The target is an ATP-dependent transcriptional regulator from Desulfitobacterium, or possibly a single domain of it. The binder is a 94-residue minibinder that meets it with two helices.

Target sequence: MNFPADQNRGIQSLTYREKEVLRLRVKGYSSKKIAAVLTIEITTVRTHLKHIHSKLGVSSQTKLIQFVHKMHI

Starting binder: SSEEEEEEEEEEEESEEEEEEIRSLQRLLLQMIQMLREMIRRKKKEIEENAEQGVSEEERKREIEELMELKAMYNLFKEIYKDSMKELRKRLNN

The two are predicted to dock like this:
């Protein structure tokens, strides 16, 4: 169930595990609690969070930059 | 006891970073939701225009599949965002 790659839009799909980590994190779960819930290493949780930030940040920032350039700000 | 104090300070610092990260992710989620909404609007318009010009059944099916995938991601991120805001409200009311 991977989201199709869209090179022109810059939207990067999250893996299944990244979606699980994202859900728990935004509900307020600590990295330690996420690791316990998902039965993975805390360093793995931190790596997932790094990738989530990159994927969401790149897609969102690209759109914002394009909007700003269009408006000549 | 000294090691316990150092661990407590590290946990407090990590907790503050995690709270900042939570807010950052919530903001990024909102931005992604807004972007997906616009992408869905554009894709619907493209599908309508392509239907007027005539496209193969396979092209139309692929376009509809792409639209449904965008809608699924939009709904997923909206659900995640709404759940996170619901949890925040619970904490503020306590």
């Amino acid at each position: 169930m991977n989201f199709p790659a869209d090179q022109n839009r810059g939207i990067q799909s999250l893996t299944y595990r990244e979606k699980e980590v994202l859900r728990l994190r935004v509900k307020g779960y600590s990295s330690k609690k996420i690791a316990a819930v998902l039965t993975i290493e805390i360093t793995t949780v931190r790596t997932h969070l790094k990738h989530i930030h990159s994927k969401l940040g790149v897609s969102s920032q690209t759109k914002l930059i394009q909007f700003v350039h269009k408006m000549h700000i | 006891s000294s090691e316990e104090e150092e661990e407590e300070e590290e946990e407090e610092e990590e907790s503050e970073e995690e709270e900042e990260e939570i807010r950052s992710l919530q903001r990024l989620l909102l931005q992604m939701i807004q972007m997906l909404r616009e992408m869905i609007r554009r894709k619907k318009k493209e599908i309508e225009e392509n239907a007027e010009q005539g496209v193969s059944e396979e092209e139309r099916k692929r376009e509809i599949e792409e639209l449904m995938e965008l809608k699924a991601m939009y709904n997923l991120f909206k659900e995640i965002y709404k759940d996170s805001m619901k949890e925040l409200r619970k904490r503020l009311n306590n």

The site is mostly helical. The target's Ile11, Leu14, Leu22, Val26 and Leu56 offer a hydrophobic surface, accompanied by the basic Lys19, Arg23, Arg25 and Lys27, by His53, and by a loop from Gly28 to Ser30. All structures and binding effects here are computed, so they are plausible estimates and not measurements. Each variant is built on the parent, meaning the best design so far, and compared with it.

## Variant 1: Q26R

With Q26R in place, binding is expected to increase over the starting design. Gln26, on the binder's first helix, rests against the target's Val26. Arginine keeps that contact and adds a hydrogen bond to the valine's backbone, while binder Met32 picks up target Ser60. The long side chain, tipped with hydrogen-bond donors, probably helps by packing and bonding at once. Arg26 is carried forward.

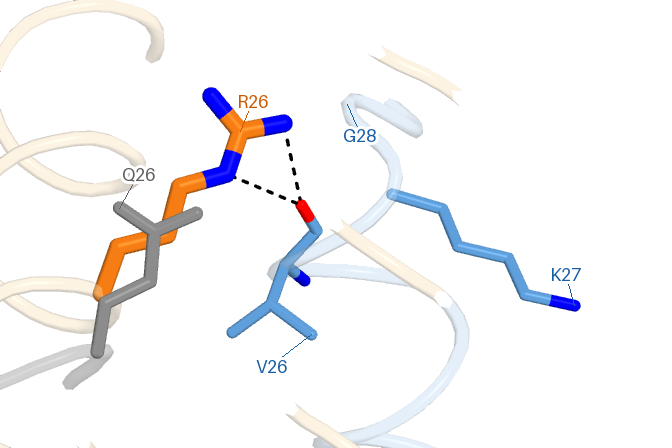
Q26R beside target Val26, Lys27 and Gly28, with the old side chain in gray, the new one in orange and target residues in blue. The close-ups each come from a single predicted structure, whose polar contacts are dashed; some don't hold up in repeat predictions, and the text doesn't count them.

## Variant 2: R26I

For R26I, the predicted verdict is a large loss. Isoleucine's side chain cannot hydrogen-bond to the backbone of target Val26, but the original glutamine docked without that bond, so this cannot be the whole story. A branched, nonpolar side chain may fit poorly here, though no reliable complex emerges to check. Arg26 stays.

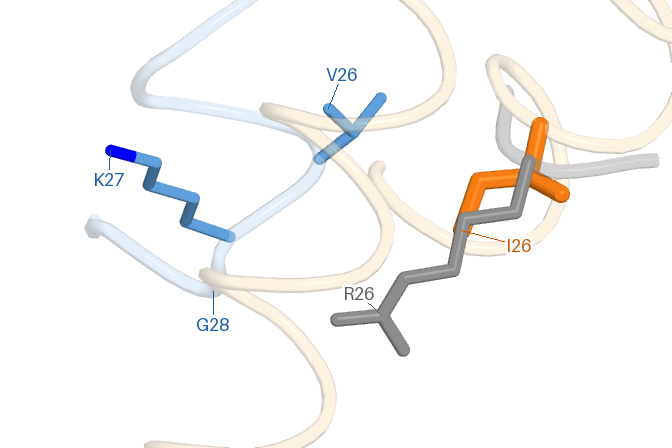
R26I laid onto the parent's pose, with target Val26, Lys27 and Gly28.

## Variant 3: M39F+E79R

If the binder takes on M39F+E79R, its engagement is predicted to be impaired. On the first helix, residue 39 leaves target Ile11 for Lys63 and Phe67. On the second, Glu79 had a salt bridge to target Arg23, whereas arginine finds no lasting partner. Reversing a charge beside a basic residue is a plausible cost, but this pair alone cannot assign blame. Neither swap is kept.

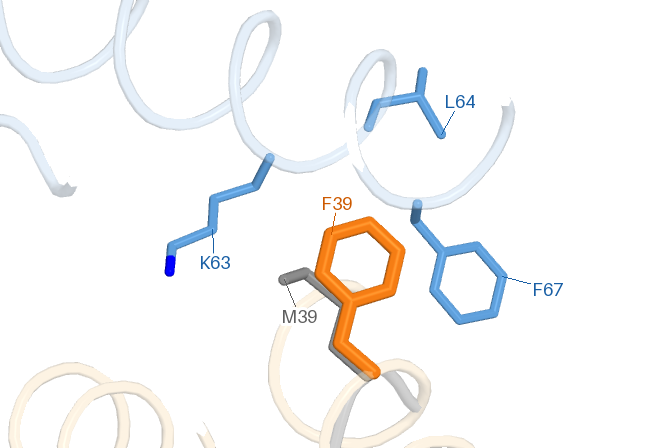
M39F with target Lys63, Leu64 and Phe67, the parent laid onto the new pose.

## Variant 4: L29N

In the L29N variant, modelled recognition of the target is poorer. Leu29, on the first helix, only grazes target Leu22 and Val26, and asparagine makes no consistent contact. Even a light touch may help cover this hydrophobic patch, a job for which a polar amide is ill suited. Leu29 stays.

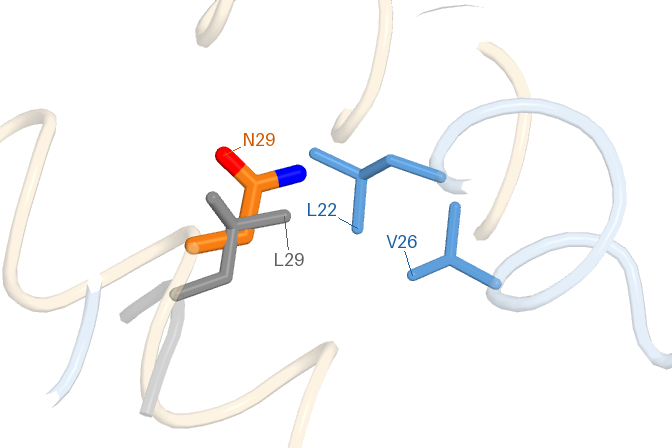
L29N with target Leu22 and Val26.

## Variant 5: S84G

Once S84G is made, binding is expected to increase. Ser84, on the second helix, sits against target Val26, while glycine just brushes Val26 and Lys27. Binder Leu29 and Ile80 now settle onto that valine, although binder Glu79 loses its bridge to target Arg23. Glycine usually costs helix stability, but here removing the side chain may let larger hydrophobic neighbours close in. Gly84 joins Arg26 in the parent.

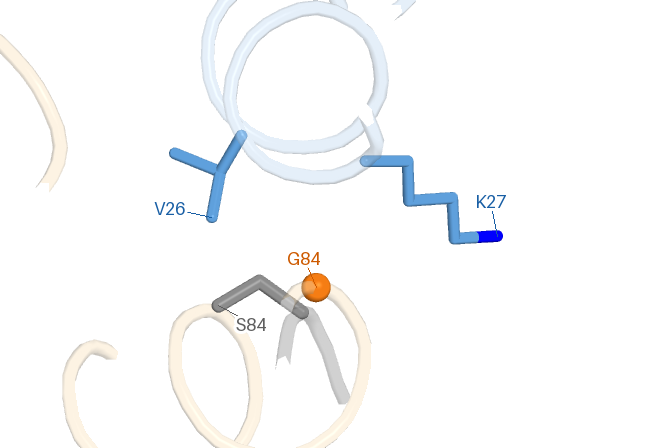
S84G with target Val26 and Lys27.

## Variant 6: M39F

For M39F alone, the computed verdict is neutral. In this parent Met39 contacts target Ile11 and Lys63; phenylalanine lies against Lys63, Leu64 and Phe67, apparently trading one patch for another of similar worth. That points toward E79R as the cost in the earlier pair, with the caution that the parent has since changed. Met39 stays.

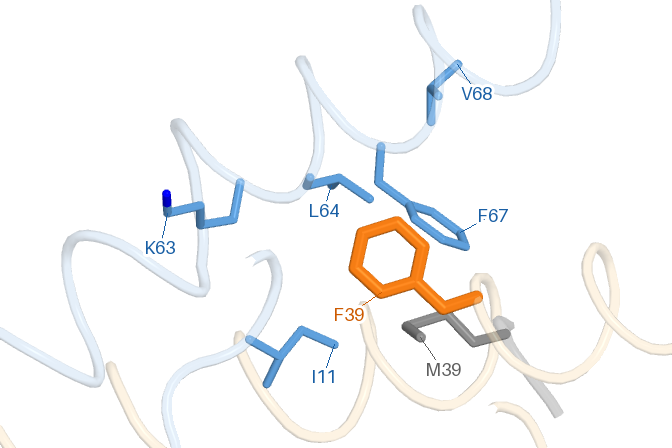
M39F with target Ile11, Lys63, Leu64, Phe67 and Val68.

## Variant 7: L28N+D83E

If the binder adopts L28N+D83E, its engagement is predicted to be enhanced. On the first helix, Leu28 rested on target Gly57, and asparagine only skims Leu56, Gly57 and Val58. On the second, Asp83 hardly reached target Arg23 and Lys27, but glutamate, one methylene longer, forms a salt bridge with Arg23. Giving that arginine an acidic partner again is an attractive explanation, though neither swap is tested alone. Both are carried forward.

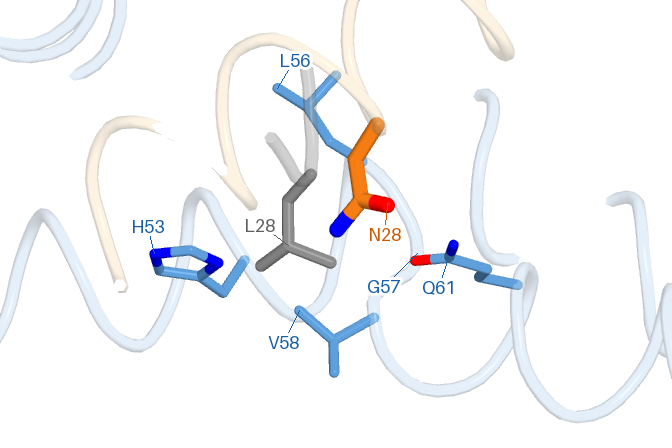
L28N with target His53, Leu56, Gly57, Val58 and Gln61.

## Variant 8: E46K

In the E46K variant, predicted recognition is intact, about level with the parent. Neither glutamate nor lysine at this first-helix position holds a contact with the target, which is probably why reversing the charge matters so little. The swap is not kept.

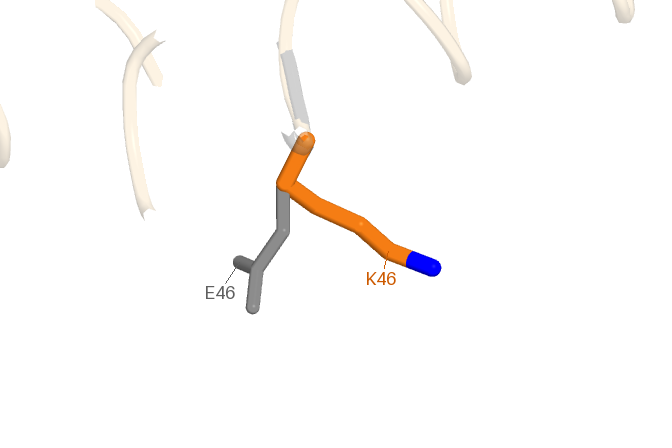
E46K with the parent laid onto the new pose and no target residue near enough to draw.

## Variant 9: E66N+K86R

With E66N+K86R, binding is expected to stay level. Both positions lie on the second helix, and neither engages the target consistently in the parent. Asn66 makes a glancing approach to target Asn8, and Arg86 remains without a partner, so the interface gains little. The parent is unchanged.

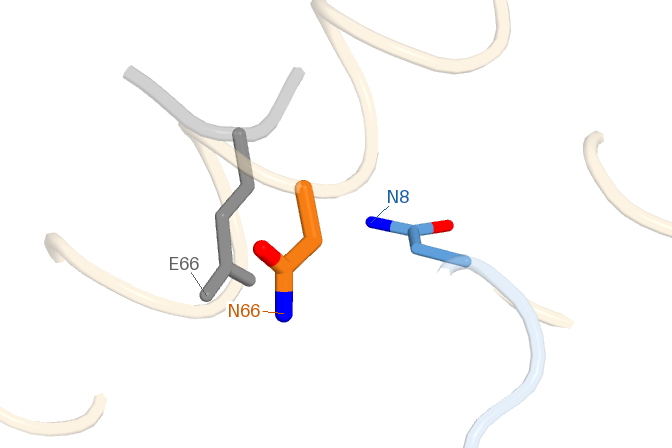
E66N with target Asn8.

## Variant 10: E18L+R91Y

For E18L+R91Y, the predicted verdict is a heavy loss. Glu18, on the binder's first helix, forms a salt bridge with target Arg25 and hydrogen bonds to both the side chain and backbone of Ser31. Leucine retains only the packing against Arg25 and Ser30. On the second helix, Arg91 gave a hydrogen bond to the backbone of target Lys27, which tyrosine does not replace.

The effects spread: binder Leu29 loses target Val26, and binder Phe77 loses Leu22 and Leu56. Binder Glu21 and Glu83 gain some packing, but binder Arg42 comes near the like-charged target Lys70. The lost polar bonds may have held the helices in register, though their shares cannot be separated. Both swaps are dropped.

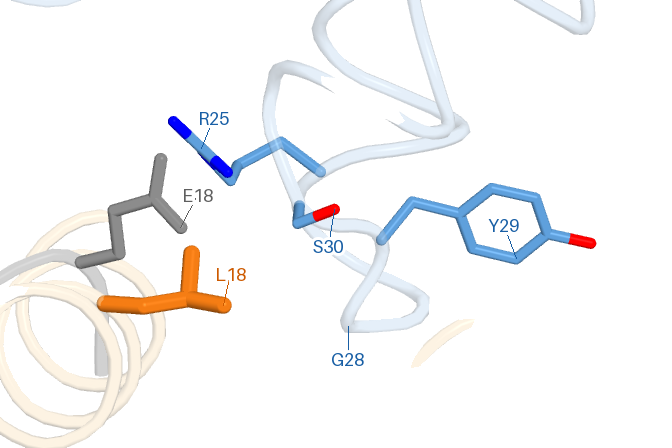
E18L with target Arg25, Gly28, Tyr29 and Ser30, the parent laid onto the new pose.

## Variant 11: E38I+Y81H

If the binder takes on E38I+Y81H, its engagement is expected to be preserved. First-helix residue 38 has no stable target contact in either form, and second-helix residue 81 only grazes target Val26, whether tyrosine or histidine. Binder Met35 gains a contact with target Leu64 without evident benefit. Both positions seem peripheral, and neither swap is kept.

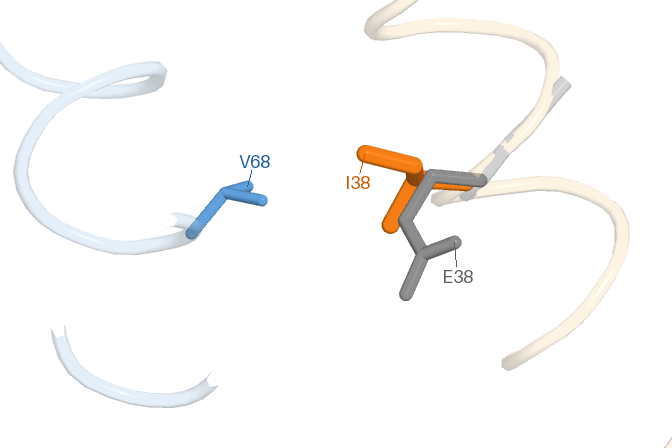
E38I with target Val68, the parent laid onto the new pose.

## Variant 12: E18D+I22L

In the E18D+I22L variant, computed recognition is poorer. Binder Asp18 keeps the salt bridge to target Arg25 and adds a backbone hydrogen bond with it, but gives up Ser30 and both bonds to Ser31. One helical turn along, Ile22 lay against target Arg25 and Gly28, whereas leucine lies against Arg25 and Val26. The shorter acid may lack the reach, or the reshaped hydrophobe may fit less well. The parent stands.

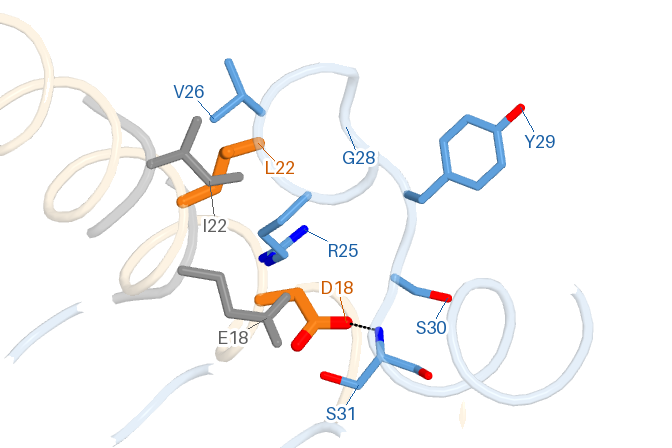
E18D+I22L with target Arg25, Val26 and Gly28 through Ser31.

## Variant 13: I22S

Once I22S is introduced, binding is expected to fall sharply. Serine keeps only a faint contact with target Arg25 and none with Gly28. Its first-helix neighbours suffer too: Glu21 loses its hydrogen bond and packing with target His53, and Leu25 comes off target Val26. Isoleucine's nonpolar bulk seems to seat this whole stretch of helix, and it stays.

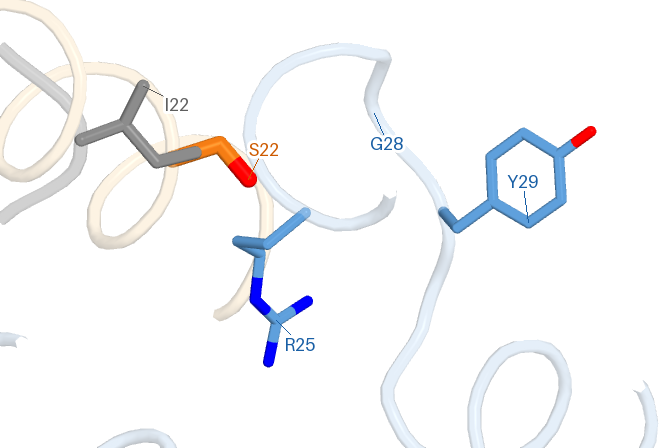
I22S with target Arg25, Gly28 and Tyr29.

## Variant 14: L25V+G84I

For L25V+G84I, the modelled verdict is a large loss. In the parent, first-helix Leu25 nestles among target Leu22, Arg25, Val26 and His53, and second-helix Gly84 lies close to Val26 and Lys27. Valine could leave a gap while isoleucine pushes the second helix away. The variant yields no trustworthy arrangement, so both ideas remain conjecture. Neither swap is kept.

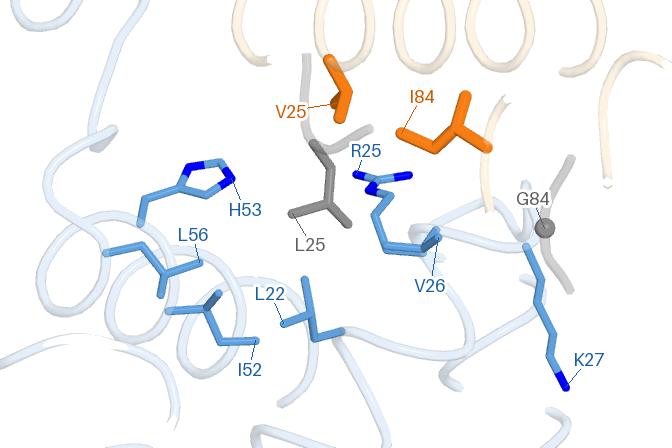
L25V+G84I with target residues including Leu22, Arg25, Val26, Lys27 and His53.

## Variant 15: Q31R

If the binder adopts Q31R, its engagement is predicted to be preserved. Gln31, on the first helix, has no regular partner on the target, and arginine finds none either. The same exchange helped at binder position 26, presumably because a target backbone group was within reach there. Gln31 stays.

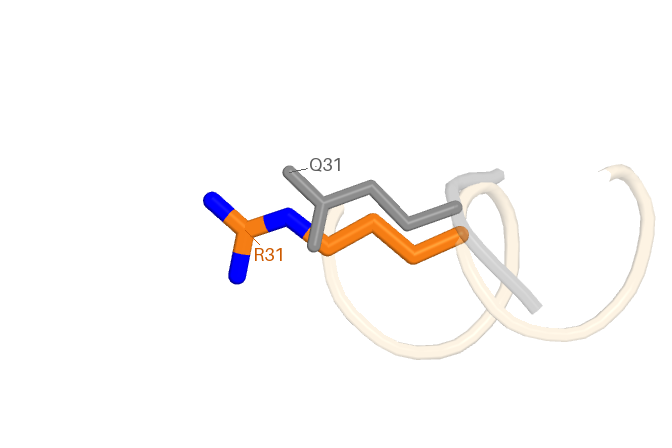
Q31R with the parent laid onto the new pose and no target residue close enough to show.

## Variant 16: E21S+E83Y

In the E21S+E83Y variant, predicted recognition is far poorer. First-helix Glu21 pairs with target Arg25 and hydrogen-bonds to His53, while second-helix Glu83 pairs with target Arg23. Serine and tyrosine are uncharged, so each helix forfeits a salt bridge to this basic surface. That could explain the result, but the variant cannot be placed with confidence, and either swap might dominate. Both glutamates stay.

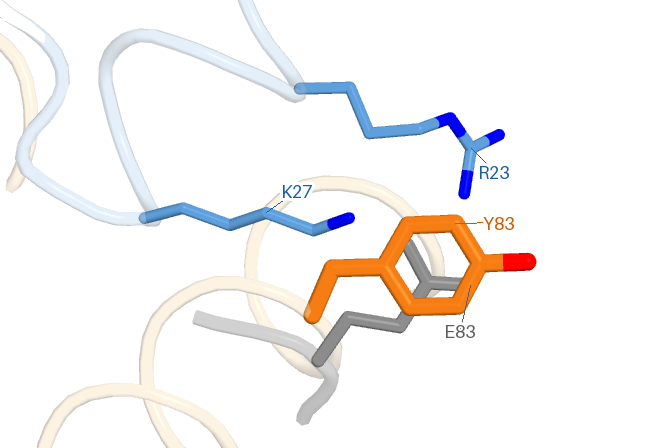
E83Y laid onto the parent's pose, with target Arg23 and Lys27.

## Variant 17: I80R

With I80R, binding is expected to decrease steeply. Ile80, on the second helix, fits against target Leu22, Arg23 and Val26. Arginine would bring a long, charged side chain onto hydrophobic surface beside another arginine. Charge burial and repulsion are likely costs, inferred from the parent because the variant has no dependable docking. Ile80 stays.

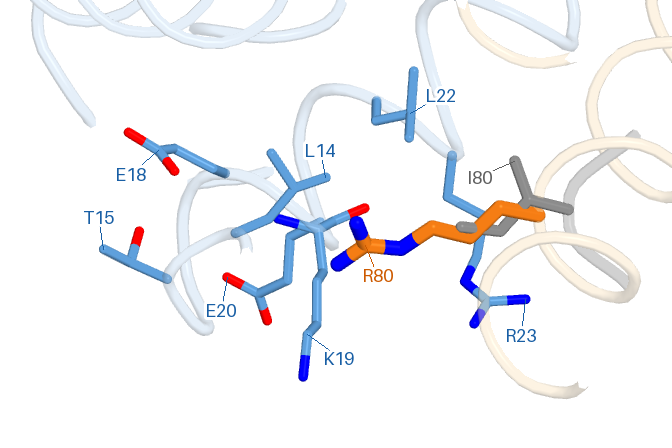
I80R laid onto the parent's pose, with target residues including Leu14, Lys19, Leu22 and Arg23.

## Variant 18: E38A

For E38A, the predicted verdict is neutral. Alanine, like glutamate and isoleucine before it, makes no sustained target contact from this first-helix position, so size and charge appear to matter little. The swap is not kept.

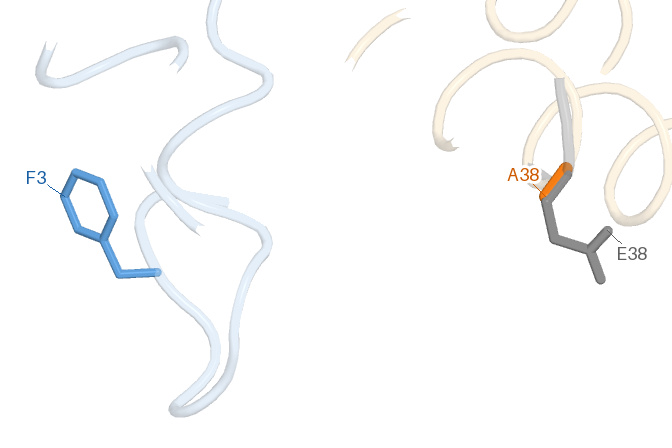
E38A with target Phe3.

## The final design

The best design is the start plus Q26R+L28N+D83E+S84G. It is predicted to bind far better than the starting binder, and its interface is modelled with confidence.

Final sequence: SSEEEEEEEEEEEESEEEEEEIRSLRRNLLQMIQMLREMIRRKKKEIEENAEQGVSEEERKREIEELMELKAMYNLFKEIYKEGMKELRKRLNN

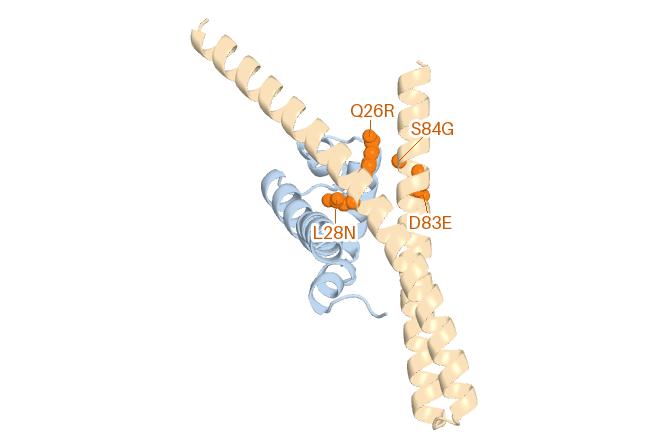
The whole final complex, with the target in pale blue, the binder in pale orange and side chains that differ from the start as orange spheres.

## What this target wants

The predictions favor a closely fitted hydrophobic centre. Binder Leu25, Leu29, Phe77 and Ile80 together cover target Leu14, Leu22, Val26 and Leu56, with binder Ile22 against target Arg25 and Gly28. Binder methionines 32, 35, 39 and 73 gather around target Ile11, although of these only position 39 is varied. Glycine is preferred to serine at binder position 84, apparently because it allows a closer approach.

Around that centre, they favor long polar side chains with specific partners. Binder Glu18 and Glu21 share target Arg25 and reach Ser31 and His53 respectively, and binder Glu83 meets target Arg23. Binder Arg26 and Arg91 hydrogen-bond to the target backbone at Val26 and Lys27. Among these, only position 26 is tested by single swaps; support for the others, and for binder Asn28, comes from pairs.

The predictions argue against polar or charged replacements at binder positions 22, 29 and 80, and against isoleucine at 26. Less directly, they discourage shortening or neutralizing the interface glutamates, placing arginine at 79, or combining a smaller residue at 25 with a bulky one at 84. The swaps tried at binder positions 31, 38, 46, 66, 81 and 86, which have little or no contact with the target, leave predicted binding about where it was.